The target was the toxin-antitoxin system HicB family antitoxin.

Target sequence: MNVKHYTYRVSWSPEDQEHIGLCAELPSLSWLASDPAQALAGIMQVVAEAVQDMQRNGEVVPSPIADKQYSGQFRVRVPPLVHRKLAIAAAEQGVSMNRFVSAKLAG

Starting nanobody sequence: DVQLQASGGGSVQAGGSLRLSCVASQNIFTGNLFGWYRQVPGSQRERVALIALSIPKYAGSVEGRFTISRDNAKNSIYLQMNNLKPEDSAVYYCRALIGGDYWGQGTQVTVSS

Modelled complex:
Amino acid sequence: MNVKHYTYRVSWSPEDQEHIGLCAELPSLSWLASDPAQALAGIMQVVAEAVQDMQRNGEVVPSPIADKQYSGQFRVRVPPLVHRKLAIAAAEQGVSMNRFVSAKLAG
Amino acid sequence: DVQLQASGGGSVQAGGSLRLSCVASQNIFTGNLFGWYRQVPGSQRERVALIALSIPKYAGSVEGRFTISRDNAKNSIYLQMNNLKPEDSAVYYCRALIGGDYWGQGTQVTVSS
């Protein structure tokens, strides 16, 4: 597993007065550092160690999102009230559910 | 969705002790960042104690007096507060990064002189 292909983010944390590094594939892991480059290096190291530990324990390691191919087709489950609201909104705009939801997801 | 329930606050005289608890609705052992933060009304929230990779860090004002710990089996994070001072009076919030950034509702600590 190539953890260098994982998606990392570094941002300022006002609560910590430091930079926080995060990884999308392992979102429970983080690292705080006063310097943003050190926050990135730290989260990458924590992720590498976690992946190594998961491999030793026979746990499933997430594949890098960047290495995946996406068809654009997927299924979601939503609360019934949300489903109804989407159906009404799509009907009012005169578009299919797929078109309406796709527009909402794109922002 | 994760819920954090903070408890253990109360009123105590200076020099006293309190133990704060924070129970998570989900398993916390997958996360590596947990902490306690405090806020006095009208001020910014400040970090009091943090566990990163089982290594605790403390604000200078509480080092030597406070101890943060976690118990993965009980899905809990603790803050043992000894030798309390009036300036420790605040609402204390627990925080956990366990697939998202979650905060407890707060527990009031009041230290009288």
């Amino acid at each position: 597993m190539n953890v260098k292909h994982y998606t990392y983010r570094v941002s300022w944390s006002p609560e910590d007065q430091e930079h926080i590094g995060l990884c999308a594939e392992l979102p429970s892991l983080s690292w705080l550092a006063s310097d943003p480059a050190q926050a990135l290096a730290g989260i990458m190291q924590v992720v590498a160690e976690a992946v190594q530990d998961m491999q030793r324990n026979g746990e499933v390691v997430p594949s890098p999102i960047a290495d995946k191919q996406y068809s654009g087709q997927f299924r979601v489950r939503v609360p019934p009230l949300v489903h109804r609201k989407l159906a009404i909104a799509a009907a009012e705009q005169g578009v299919s559910m797929n078109r309406f939801v796709s527009a909402k997801l794109a922002g | 969705d994760v819920q954090l329930q903070a408890s253990g606050g109360g009123s105590v005289q200076a020099g006293g002790s309190l133990r704060l608890s924070c129970v998570a609705s989900q398993n916390i052992f997958t996360g590596n960042l947990f902490g306690w933060y405090r806020q006095v009304p009208g001020s910014q929230r400040e970090r009091v104690a943090l566990i990163a990779l089982s290594i605790p860090k403390y604000a200078g004002s509480v080092e030597g007096r406070f101890t943060i710990s976690r118990d993965n089996a009980k899905n809990s994070i603790y803050l043992q507060m000894n030798n309390l001072k009036p300036e420790d009076s605040a609402v204390y919030y627990c925080r956990a990064l366990i697939g998202g950034d979650y905060w407890g509702q707060g527990t009031q600590v009041t230290v009288s002189s």

All structures and binding effects described here came from computation, not from measurement.

The first round made the edit I98Y in the binder's CDR3, where isoleucine had only grazed target S28. After I98Y, the binder was predicted to hold the target more loosely than the starting design, which remained the template. The variant could not be placed reliably on the target, but an aromatic ring may have been too bulky for this spot.

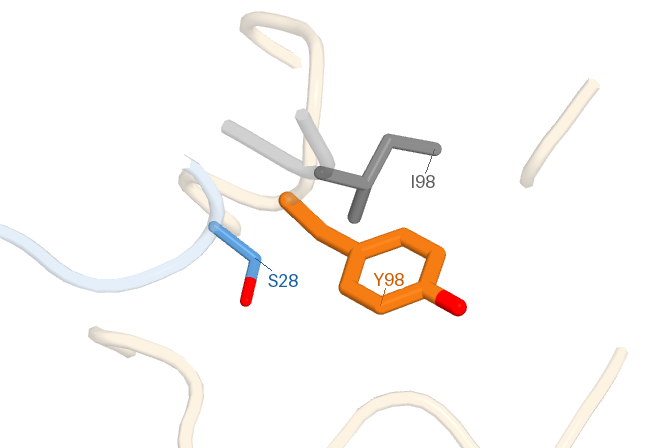
I98Y beside target S28, with the old side chain in gray, the new one in orange and the target in blue. In every panel, a dashed line is a polar contact in that particular model; only those that persist from model to model count as bonds in the text.

Round two paired L33F in CDR1 with L97F in CDR3. Binder L33 had rested on target S30 and L32, and binder L97 on target I20. Versus the template, this variant was probably the weaker binder, according to the prediction. No dependable binding geometry emerged. Either ring might have crowded a space suited to leucine.

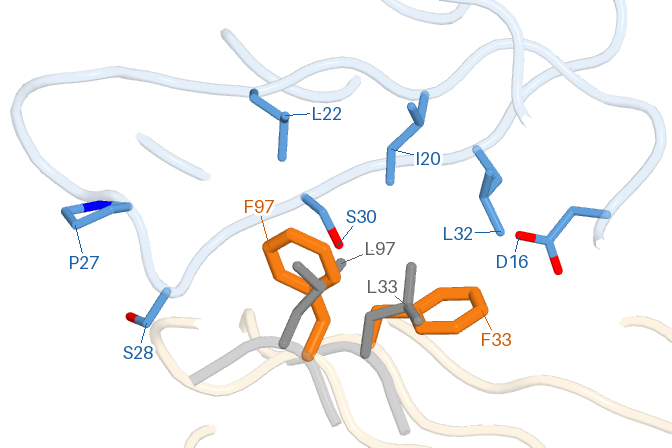
L33F and L97F, with target residues including I20, S30 and L32.

Round three tried I55L in CDR2, where isoleucine had no lasting contact with the target. By the model's reckoning, the variant was about as good a binder as the template, and the edit was not kept. Leucine made no lasting contact either, which likely explained the indifference.

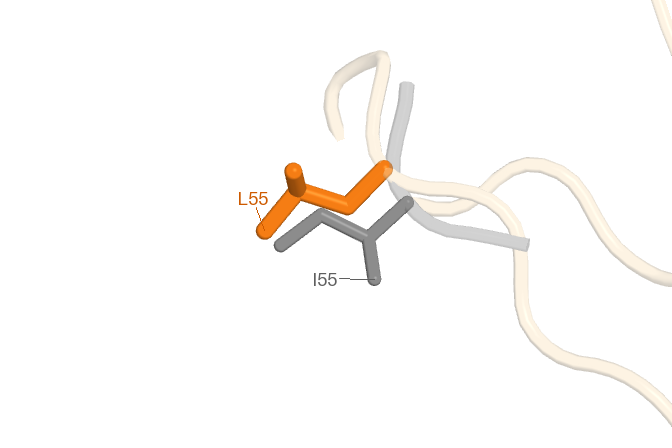
I55L, with no target residue near enough to be drawn.

Round four made G31Q in CDR1, at a glycine that had brushed target S28. Benchmarked against the template, the variant ranked lower for predicted binding. Its placement was uncertain, so no contacts explained the result. Glycine takes little room and permits unusual backbone angles, and either property could have mattered.

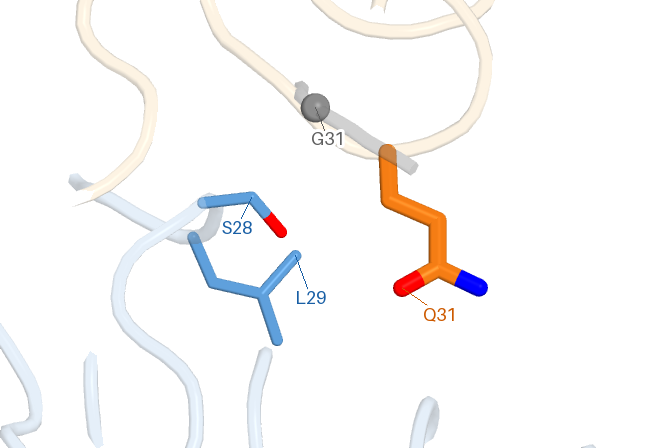
G31Q laid onto the template's pose, near target S28 and L29.

Round five tested L97I, at the CDR3 leucine lying against target I20. With this edit, binding was expected to be poorer. The new contacts could not be assigned with confidence. Isoleucine is as large and hydrophobic as leucine but branches closer to the backbone, so shape seemed to matter here.

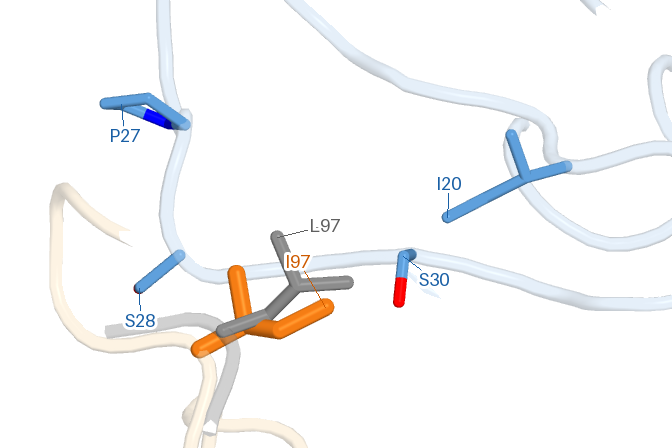
L97I near target I20, P27, S28 and S30.

Round six combined R95S and G99D in CDR3. Binder R95 had formed a salt bridge with target D16, and binder G99 had skimmed target P27 and S28. Bearing both edits, the binder was predicted to bind less strongly. No trustworthy pose was found. Serine cannot form that salt bridge, and aspartate added negative charge to a loop facing acidic residues, so either edit could have been responsible.

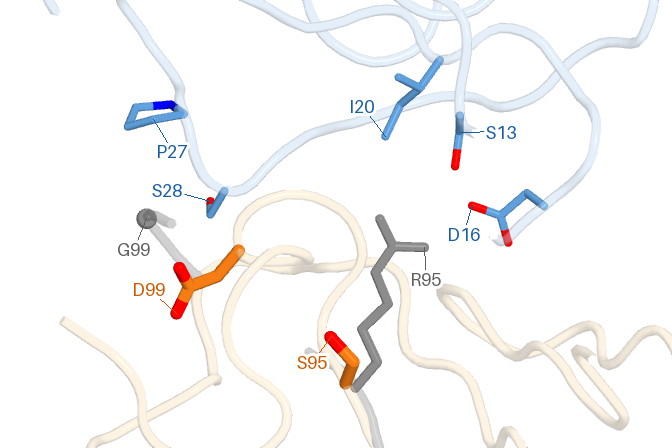
R95S and G99D laid onto the template's pose, with target residues including D16, P27 and S28.

Round seven made I98T, again replacing the isoleucine that grazed target S28. After I98T, the modelled binder held the target more tightly than the template did, and it became the new template. Threonine also touched S28 only lightly, and binder L53 lost its packing against target V46, so the contacts did not explain the gain. Together with I98Y, the result suggested that a smaller side chain suited this position.

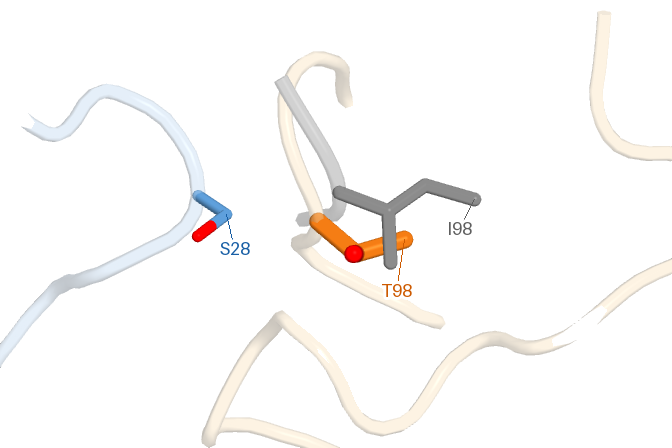
I98T beside target S28.

Round eight joined L53G and I55L in CDR2. Binder L53 had leaned on target W31, while binder I55 had no steady partner. Versus the template, the variant was predicted to be by far the stronger binder, and both edits were carried forward.

The binder shifted on the target. Its G53 only brushed target E49, but its L55 now packed against target W31, Q45 and V46, and its A52 reached V46 too. Binder N32 traded its contacts with target L29 and S30 for hydrogen bonds to target S28, while binder T30 lost its backbone bond to S28. Since I55L alone had changed little on the starting design, removing the side chain at 53 may have let the loop settle where L55 could cover hydrophobic surface. L53G was never tested alone.

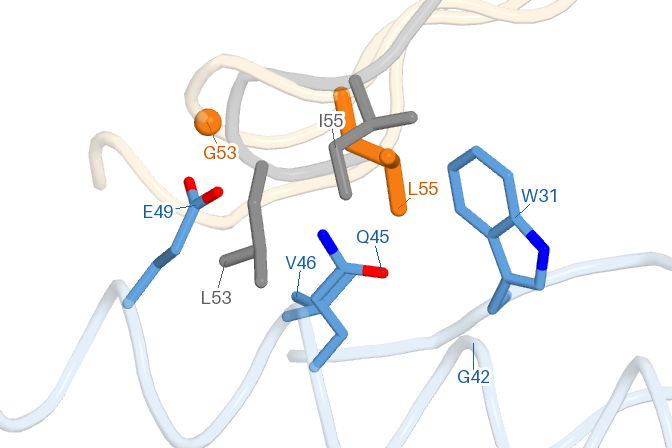
L53G and I55L, with the old binder laid onto the new pose, near target W31, G42, Q45, V46 and E49.

Round nine made G99F, at the CDR3 glycine that skimmed target P27 and S28. By the model's reckoning, the variant was a much weaker binder than the template. Phenylalanine packed against both residues, but binder N32 lost its hydrogen bond to the backbone of target S28. The added packing apparently did not repay the loss of that bond or of glycine's flexibility.

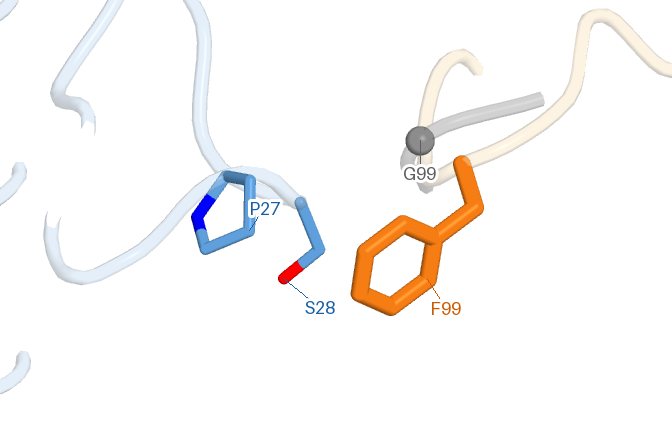
G99F beside target P27 and S28.

Round ten tested L33F alone, where leucine lay against target S30, W31 and L32. Benchmarked against the template, the variant ranked far lower for computed binding. The pose moved, and phenylalanine kept only target L32. Binder A52 came off target W31, and hydrogen bonds were lost between binder N32 and the target S28 backbone, and between the binder S54 backbone and target E49. The larger ring probably pushed the surrounding interface out of register.

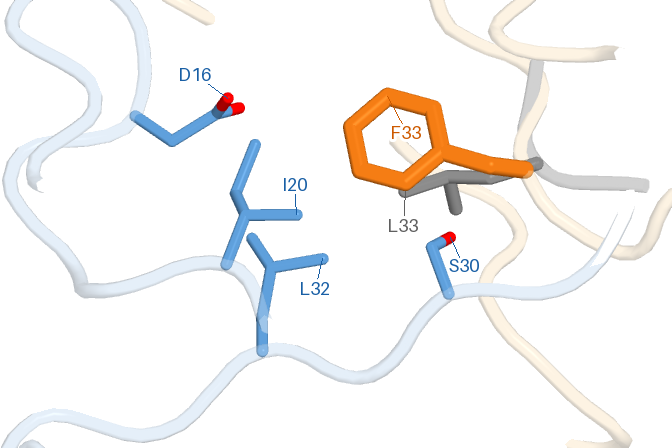
L33F, with the old binder laid onto the new pose, near target D16, I20, S30 and L32.

Round eleven combined G31R and L33Y in CDR1. The glycine had lightly touched target L29 and V46, and the leucine had covered target S30, W31 and L32. With these edits, binding was expected to be far poorer. The complex could not be modelled with confidence. The result fitted a shortage of room at both positions, though their effects could not be separated.

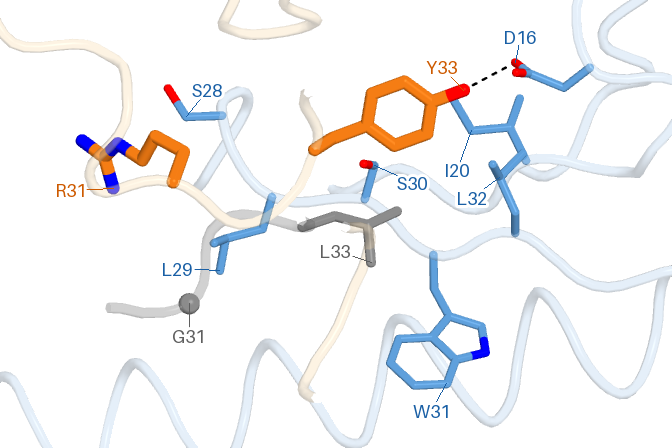
G31R and L33Y, with target residues including L29, S30, W31 and L32.

Round twelve made S54E and K57Y in CDR2. Binder S54 had hydrogen-bonded to target E49 through both side chain and backbone. Binder K57 had lain on target W31 and bonded to the backbone of target L32. Bearing these edits, the binder was predicted to bind much less strongly. Its position on the target was unresolved. Glutamate might have repelled E49, and tyrosine might have failed to match lysine's flexible reach.

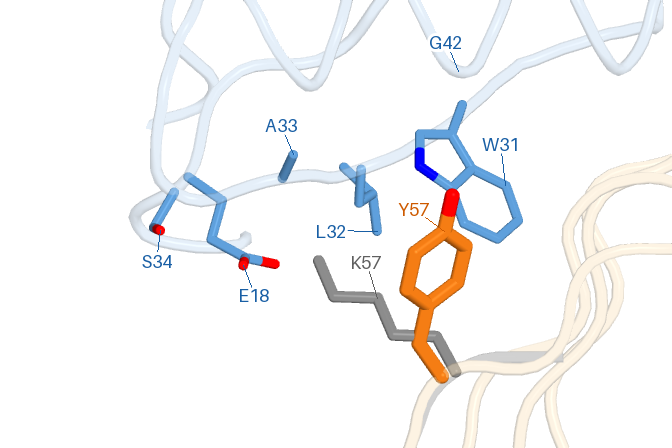
K57Y laid onto the template's pose, with target residues including E18, W31 and L32.

Round thirteen paired F29L in CDR1 with L55A in CDR2. Binder F29 had nestled against target L29, A50 and M54, and binder L55 against target W31, Q45 and V46. After these edits, the modelled binder held the target far more loosely than the template did. Neither smaller side chain kept a steady contact, and binder L33 left target S30. Both hydrophobic patches probably needed the reach of the larger residues, though neither edit was isolated.

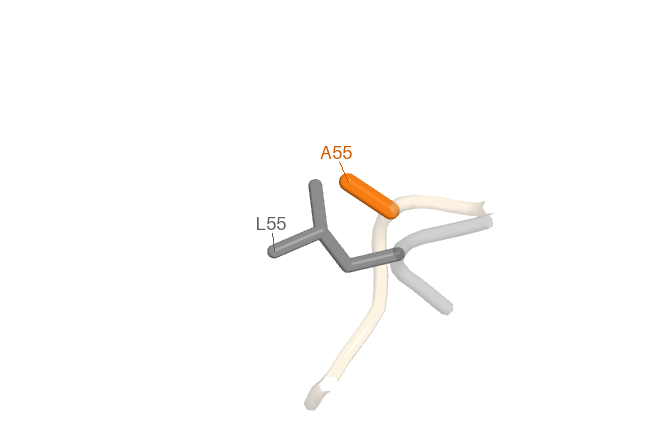
L55A, with the old binder laid onto the new pose and no target residue near enough to be drawn.

Round fourteen tried P56T in CDR2, where proline had no consistent target contact. Versus the template, the variant was probably the stronger binder in the computation, and it became the template. Threonine only grazed target W31, but its neighbours gained: binder L50 packed against W31, binder S54 hydrogen-bonded to target Q45, and binder L55 reached target G42. Binder L33 lost its packing on target S30. Removing proline's backbone constraint may have let CDR2 fit more closely.

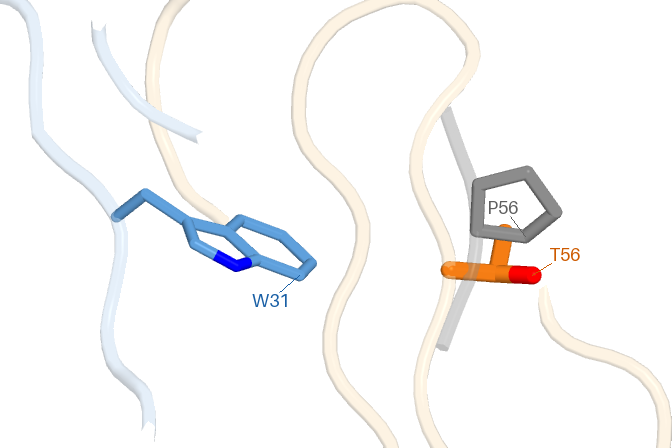
P56T beside target W31.

Round fifteen combined G99F and G100D in CDR3. The first glycine had skimmed target P27 and S28, and the second had no regular partner. By the model's reckoning, the variant was a far weaker binder than the template.

In a shifted pose, binder F99 packed against target R9, L22, C23, A24 and P27, and its backbone hydrogen-bonded to R9 and P27, while binder D100 found no steady partner. Binder N32 and Y37 also gained contacts, but binder L33, L50 and A52 all came off target W31. Packing around that tryptophan seemed to be worth more than the new contacts.

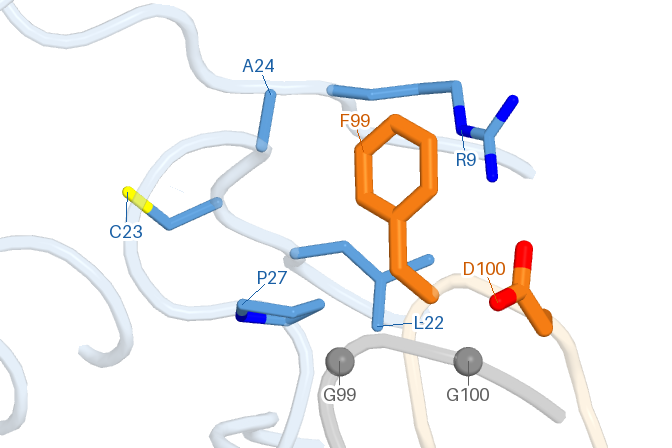
G99F and G100D, with the old binder laid onto the new pose, near target R9, L22, C23, A24 and P27.

Round sixteen made D101E in CDR3, where aspartate had sat near the similarly charged target E15. With this edit, binding was expected to be comparable, and the template was retained. Glutamate had no steady target contact, and binder T30 gained a hydrogen bond to target D53. Neither change appeared to count for much.

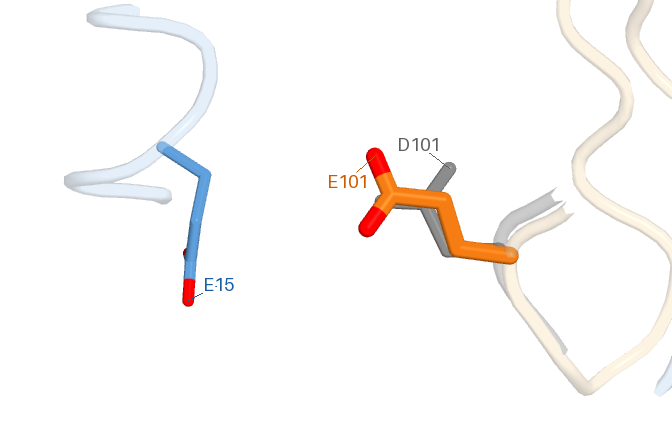
D101E near target E15.

The best design overall carried L53G, I55L, P56T and I98T. It ranked far above the start for predicted binding, and its interface was modelled with moderate confidence.

Final sequence: DVQLQASGGGSVQAGGSLRLSCVASQNIFTGNLFGWYRQVPGSQRERVALIAGSLTKYAGSVEGRFTISRDNAKNSIYLQMNNLKPEDSAVYYCRALTGGDYWGQGTQVTVSS

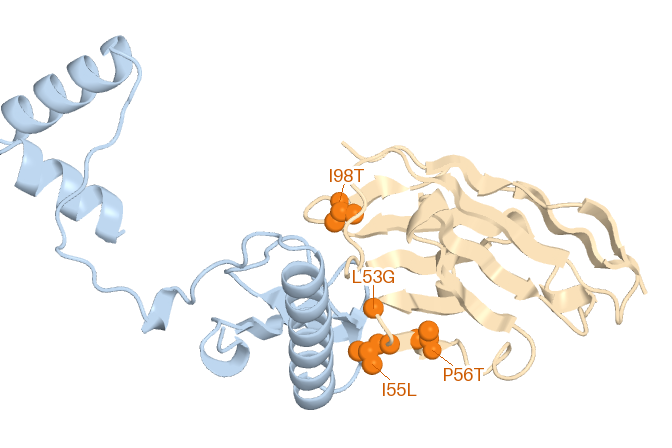
The whole final complex, with the target in pale blue, the binder in pale orange and the side chains that differ from the start as orange spheres.

The predictions favored a binder that surrounded target W31, using the aliphatic side chains of binder L33, L50, A52 and L55 and the long side chain of K57. Leucine at binder 55, accompanied by glycine at 53 and threonine at 56, extended this packing to the target helix at G42, Q45 and V46. The aromatic binder F29 covered a second patch at target L29, A50 and M54. Small polar residues supplied hydrogen bonds, binder N32 to target S28 and binder S54 to target Q45 and E49. Positive side chains met the target's acids, binder R47 and K57 pairing with E18 and binder R95 with D16.

The predictions also favored keeping glycine at binder 31 and 99 and leucine at 97, with threonine at 98. They argued against aromatic rings at 33, 98 and 99. On the less direct evidence of paired edits, they also argued against shrinking binder 29 and 55, removing the charge at 95, or placing an acid at 54 opposite target E49.